This notebook follows a nanobody (VHH, 122 residues) against a DUF465 domain-containing protein from Desulfovibrionales. Every structure and every outcome here comes from a structure prediction model; nothing has been tested at the bench.

Target sequence: MEQYELDLITKYGDQDPQIKELWEEHLSLERELERFANKPFLSPQEESQMKEIKKRKLAGKSKLQDLLEEYRKREA
Starting nanobody: QVQLQESGGGLVQAGGSLRLSCAASGTLSYILLTGWYRQAPGKEREFVATITSGGSTNYADSVKGRFTISRDNAKNTVYLQMNSLKPEDTAVYYCAVSRNPFARTASEYDYWGQGTQVTVSS

Predicted starting complex, target first:
Amino acid sequence: MEQYELDLITKYGDQDPQIKELWEEHLSLERELERFANKPFLSPQEESQMKEIKKRKLAGKSKLQDLLEEYRKREA
Amino acid sequence: QVQLQESGGGLVQAGGSLRLSCAASGTLSYILLTGWYRQAPGKEREFVATITSGGSTNYADSVKGRFTISRDNAKNTVYLQMNSLKPEDTAVYYCAVSRNPFARTASEYDYWGQGTQVTVSS
């Protein structure tokens, strides 16, 4: 996430529930991934779970960036 | 990892002023909210003030008009100016940061400082 995107989240997130929900989901998924990063070994099942979380995080980030771009255009 | 260091606490007479500093270092990406909390002996940690990365502020009712939170982005430092101090302001003051600018509870903050003691004598 770029700094201008973080600024838009902070500015518009209280008034746009989609921004708030997508950002909070992003943070939740990052916290799940941090738990895997702190383990010395991952089972094949845990590796699959980590990959699925990464896919969900990427998809959510893309949705959030599309929504933030609409706000950026309004400010231009 | 983010490290937070509070400073500026001490002993002050009622009616006096102190300025607390919260210096942040480490990996600072996604820090969107900084807050000050305080904890008196035998009490739960309570909200004092917050500032977003964009500069929006909020205050507990008990400190409005007396305390001012501010930010120096170049120094990665947040300040709490405390004026008209009262004995009931005596507490350990903690700074905390969150990647969630919508955080409303202490449990939603990702990193905490070690605290700085403020003692207000009558």
């Amino acid at each position: 996430m770029e700094q201008y995107e973080l600024d838009l989240i902070t500015k518009y997130g209280d008034q746009d529930p989609q921004i708030k929900e997508l950002w909070e989901e992003h943070l939740s998924l990052e916290r799940e991934l941090e738990r895997f990063a702190n383990k010395p070994f991952l089972s094949p099942q845990e590796e699959s779970q980590m990959k699925e979380i990464k896919k969900r995080k990427l998809a959510g980030k893309s949705k959030l960036q599309d929504l933030l771009e609409e706000y950026r255009k309004r400010e231009a | 990892q983010v490290q937070l260091q509070e400073s500026g606490g001490g002993l002050v007479q009622a009616g006096g002023s102190l300025r607390l500093s919260c210096a942040a270092s480490g990996t600072l990406s996604y820090i969107l909210l900084t807050g000050w909390y305080r904890q008196a002996p035998g009490k739960e940690r309570e909200f004092v003030a917050t500032i977003t990365s964009g500069g929006s502020t909020n205050y507990a009712d008990s400190v409005k008009g007396r305390f001012t939170i501010s930010r120096d982005n170049a120094k990665n430092t947040v300040y709490l100016q405390m004026n008209s101090l009262k004995p009931e302001d005596t507490a350990v003051y903690y700074c905390a940061v969150s990647r969630n600018p919508f955080a409303r509870t202490a449990s939603e903050y990702d990193y905490w400082g070690q605290g700085t003691q403020v003692t207000v004598s009558s």

Numbering runs sequentially along each chain, not by an antibody scheme. The starting design sits on the helices of the target, and all three CDRs take part. In CDR1, Y30 and L32 both rest against the target's L6 and W23. In CDR2, T52 touches the target's T10. CDR3 does the most: R99 forms salt bridges with the target's E30 and E34, lies against L27 and gives a backbone H-bond to W23; N100 H-bonds to E24; P101 meets T10; F102 sits among I9, G13, D14, K20 and W23; and D110 pairs with R31. Two spots look less comfortable, with binder R99 near the target's R31 and binder E108 near its E24. This design is the first baseline.

Round 1 makes two edits in CDR3, N100P and F102L. N100 holds an H-bond to the target's E24 and also touches L27, while F102 contacts I9, G13, D14, K20 and W23. The N100P, F102L variant looks like a much worse binder than the baseline, by prediction. The model offers no bound arrangement it trusts, so there are no new contacts to read. Proline's side chain cannot H-bond and leucine has no aromatic ring, so either edit may be to blame. The baseline stays.

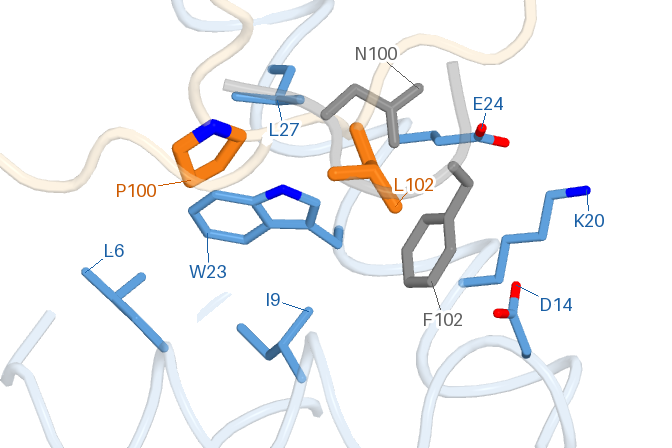
Close-up of N100P and F102L laid onto the earlier design's pose, with old side chains gray, new ones orange and target residues, including E24, L27, I9 and K20, blue. Each close-up shows one of several predicted models, with close polar atoms joined by dashes; only those that persist from model to model count as bonds in the text.

Round 2 moves to CDR2 with S53N. S53 makes only slight contact with the target's T10. Relative to the baseline, S53N makes the predicted interaction with the target stronger. N53 now H-bonds to D7 and T10 and rests against T10 as well. The likely reason is reach: asparagine is larger than serine and carries a polar amide suited to these polar neighbors. N53 is carried forward.

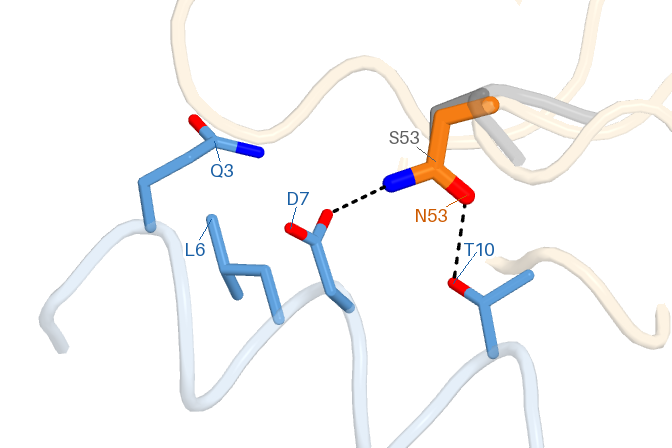
Close-up of S53N beside the target's Q3, L6, D7 and T10.

Round 3 is a single CDR1 edit, Y30F. In the new baseline Y30 touches the target's M1 and L6. Tried Y30F; binding to the target holds steady, per model. F30 keeps L6 but loses M1. The aromatic ring remains and only the hydroxyl goes, which suggests that the hydroxyl adds little here. The baseline keeps Y30.

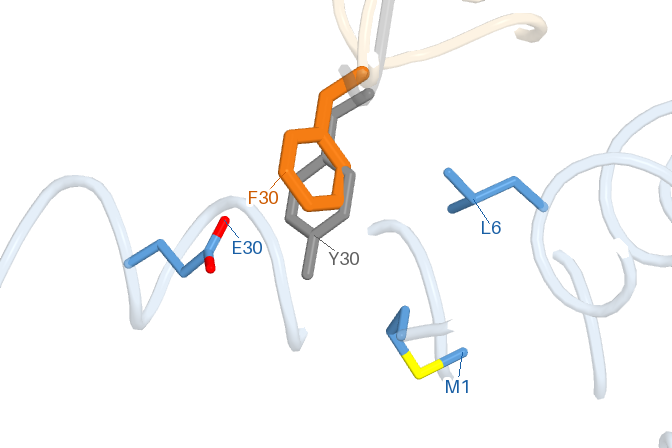
Close-up of Y30F with the target's M1, L6 and E30.

Round 4 pairs L32I in CDR1 with R99M in CDR3. L32 lies against the target's L6 and W23; R99 has its salt bridges to E30 and E34, its contact with L27 and its backbone H-bond to W23. Consider L32I with R99M. Relative to the baseline, the affinity of this binder for the target is predicted to be greatly lowered. No dependable pose comes back. Methionine has no charge to offer the two glutamates, a plausible cause, though the share owed to L32I can't be separated. Both edits are dropped.

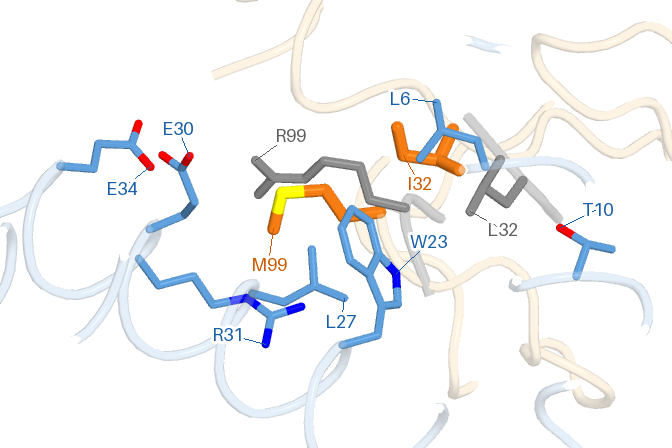
Close-up of L32I and R99M, with target residues including L6, W23, L27, E30 and E34.

Round 5 is L28T, at the start of CDR1. L28 has no steady contact with the target. The L28T variant looks like a better binder than the baseline, in the model's estimate. T28 has no steady contact either, so the interface doesn't explain the gain. T28 joins N53 in the baseline.

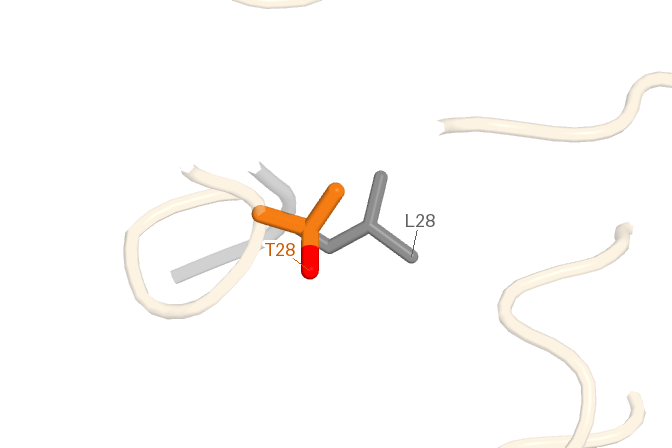
Close-up of L28T, where no target residue is close enough to be drawn.

Round 6 combines Y30M and R99Q. Y30 now H-bonds to the backbone of the target's M1 and touches M1, L6 and W23. R99 pairs with E34, contacts L27 and keeps its backbone H-bond to W23. Relative to the baseline, Y30M with R99Q makes the predicted interaction with the target weaker. M30 still reaches L6 and W23 but loses M1; Q99 keeps L27 and the backbone H-bond but not the salt bridge. Glutamine is neutral, so the lost charge pairing probably matters, but the two edits can't be told apart here. The baseline stands.

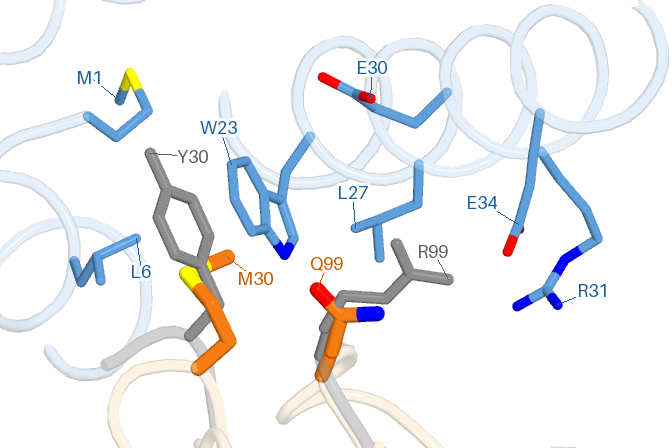
Close-up of Y30M and R99Q, with target residues including M1, L6, W23, L27 and E34.

Round 7 takes position 99 alone, with R99N. The arginine's contacts are as in the last round, including the salt bridge to the target's E34 and the nearby like charge of R31. Tried R99N; binding to the target drops, per model. N99 retains the backbone H-bond to W23 and the contact with L27, and what disappears is the salt bridge. That points to the positive charge as the valuable part, even with R31 close by. R99 stays.

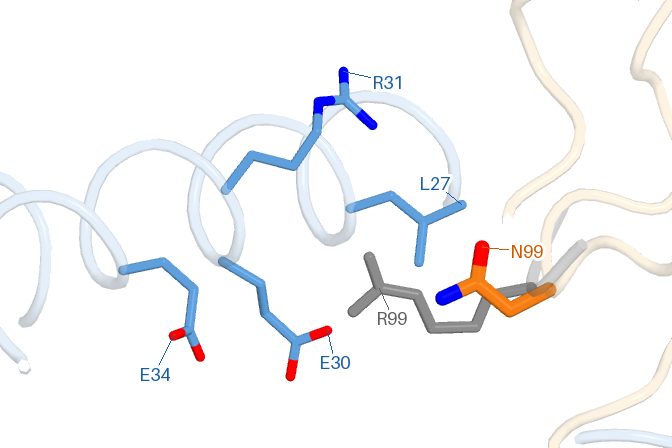
Close-up of R99N with the target's L27, E30, R31 and E34.

Round 8 is F102A. F102 fills a spot lined by the target's I9, G13, D14 and K20. Consider F102A. Relative to the baseline, the affinity of this binder for the target is much lowered, by prediction. The pose can't be relied on, so new contacts go unreported. Alanine is far smaller than phenylalanine, and the lost bulk is the likely cause. F102 stays.

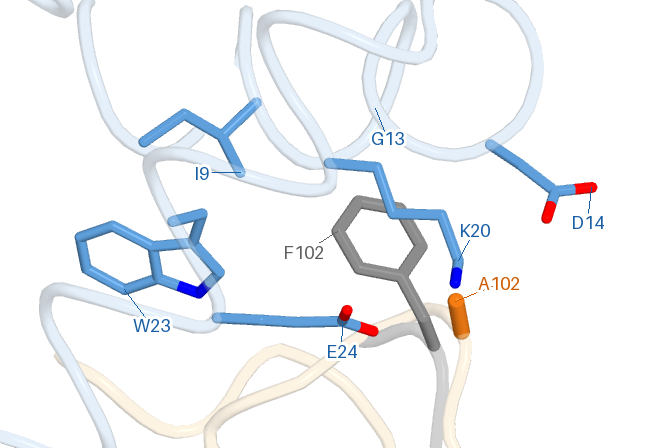
Close-up of F102A, with target residues including I9, G13, D14 and K20.

Round 9 edits the neighboring residue, P101G. P101 rests against the target's T10. The P101G variant looks like a much worse binder than the baseline, per model. Again no trustworthy pose emerges. Glycine has no side chain and gives a more flexible backbone, so the loop may lose both a contact and some of its shape. P101 stays.

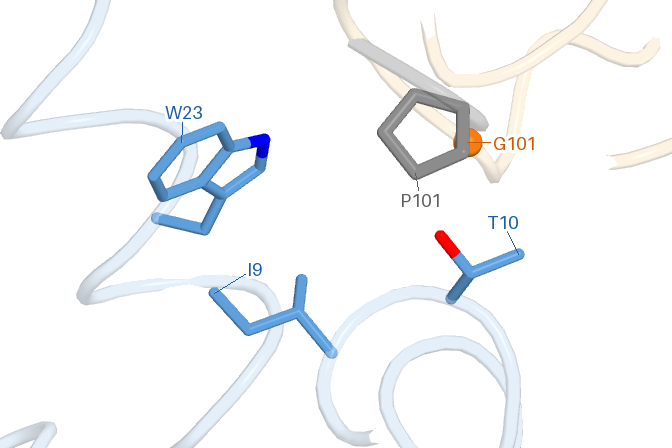
Close-up of P101G with the target's I9, T10 and W23.

Round 10 joins R99Q to F102N. R99 brings its salt bridge to the target's E34, and F102 its contacts with I9, G13, D14 and K20. Relative to the baseline, R99Q with F102N makes the predicted interaction with the target much weaker. The model can't place the variant with confidence. One edit removes a charge and the other swaps an aromatic ring for a small polar group; both losses may count. Neither edit is kept.

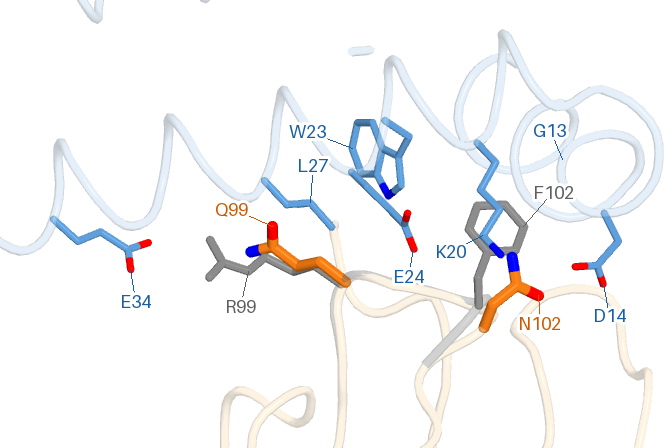
Close-up of R99Q and F102N laid onto the earlier design's pose, with target residues including E34, L27, D14 and K20.

Round 11 brings Y30F back, now together with F102I. Y30 H-bonds to the backbone of the target's M1 and touches L6 and W23; F102 has the same four neighbors as before. Tried Y30F with F102I; binding to the target drops sharply, per model. No firm pose is found. Y30F alone made no difference on an earlier baseline, so suspicion falls on F102I: isoleucine is greasy but not aromatic. The baseline is unchanged.

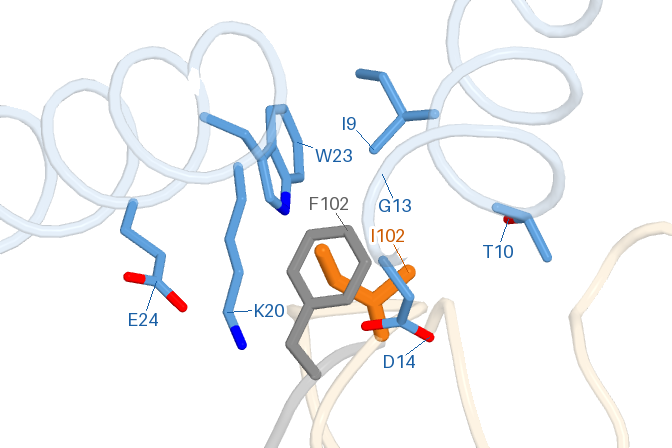
Close-up of F102I, with target residues including I9, G13, D14 and K20.

Round 12 returns to CDR2 with N53H. N53 H-bonds to the target's D7 and T10 and rests against T10. Consider N53H. Relative to the baseline, the affinity of this binder for the target is lowered, by prediction. H53 merely grazes Q3 and D7, and both H-bonds are gone. Histidine is polar too, but its bulkier ring seems a poorer fit than the compact amide. N53 stays.

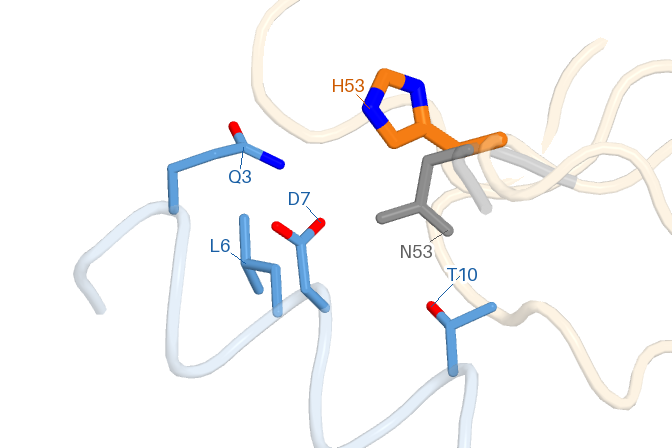
Close-up of N53H with the target's Q3, L6, D7 and T10.

Round 13 tries P101L. P101 still has its contact with the target's T10. The P101L variant looks like a much worse binder than the baseline, in the model's view. There is no reliable pose to inspect. Leucine is hydrophobic and larger, yet lacks proline's rigid ring, so stiffness in the loop may matter more than greasy surface. P101 stays.

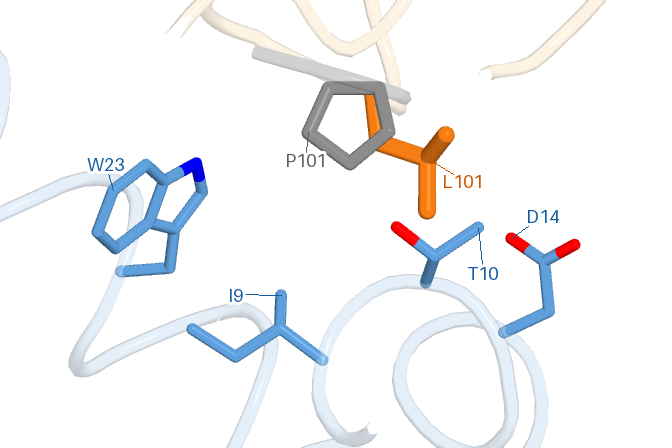
Close-up of P101L with the target's I9, T10, D14 and W23.

Round 14 edits Y30R and R104L together. Y30 has its H-bond to the backbone of the target's M1 and its contacts with L6 and W23; R104, in CDR3, only skims D14. Relative to the baseline, Y30R with R104L makes the predicted interaction with the target neither stronger nor weaker. R30 forms a salt bridge with E30, while L104 has no steady contact. The new charge pair may make up for the lost aromatic contacts. The baseline is kept.

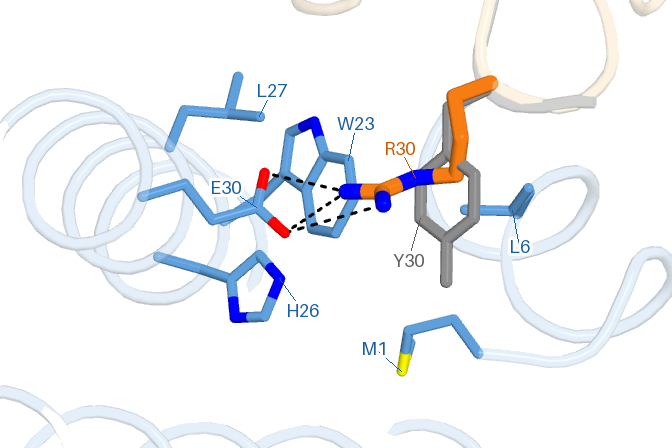
Close-up of Y30R, with target residues including M1, L6, W23 and E30.

Round 15 puts an acid at the same CDR1 position, Y30D. The tyrosine's contacts with the target's M1, L6 and W23 are all at stake. Tried Y30D; binding to the target drops, per model. D30 keeps only a faint touch on L6. A small, charged side chain is a poor partner for hydrophobic L6 and W23, and unlike arginine it can't pair with E30. Y30 stays.

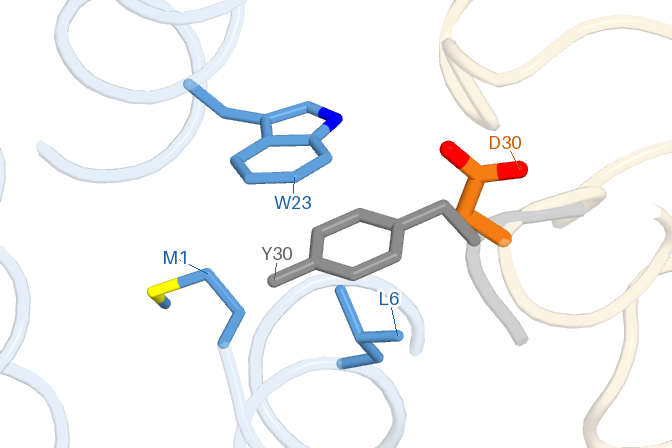
Close-up of Y30D with the target's M1, L6 and W23.

Round 16 makes two edits, G54V in CDR2 and R104Q in CDR3. G54 has a marginal contact with the target's T10, and R104 a similarly light one with D14. Consider G54V with R104Q. Relative to the baseline, the affinity of this binder for the target is raised, by prediction. V54 now lies against D7, T10 and K11, while Q104 has no steady contact. The added side chain at 54 is the likelier source of the gain, but R104Q can't be ruled out. Both edits are carried forward.

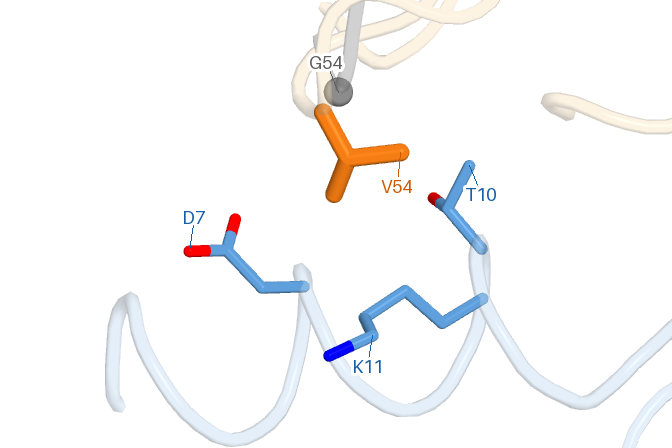
Close-up of G54V with the target's D7, T10 and K11.

This last baseline is the best design overall, carrying L28T, S53N, G54V and R104Q, and it is predicted to bind far better than the starting design.

Final nanobody: QVQLQESGGGLVQAGGSLRLSCAASGTTSYILLTGWYRQAPGKEREFVATITNVGSTNYADSVKGRFTISRDNAKNTVYLQMNSLKPEDTAVYYCAVSRNPFAQTASEYDYWGQGTQVTVSS

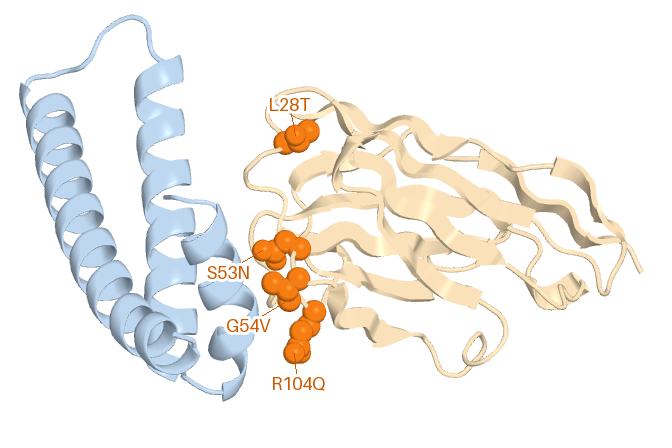
The whole final complex, with the target pale blue, the binder pale orange and the side chains that differ from the start as orange spheres.

What does this target want from a binder? The predictions favor a CDR3 anchored by F102 among I9, G13, D14 and K20: alanine alone fails badly there, and leucine, isoleucine and asparagine fail in company with other edits. Next to it, P101 should stay proline, since neither glycine nor leucine replaces it. Position 99 wants a positive charge facing E34; asparagine alone is worse, and the glutamine and methionine pairs agree. N100, with its H-bond to E24, and L32, against L6 and W23, are best left alone, though each was edited only alongside another residue.

In CDR1, position 30 favors an aromatic side chain on L6 and W23. Arginine seems tolerable, perhaps through E30, but aspartate is to be avoided. In CDR2, position 53 suits a compact amide that H-bonds to D7 and T10, not histidine, and position 54 probably gains from a small hydrophobic side chain near D7, T10 and K11. Threonine at 28 is favored too, for reasons the contacts don't show.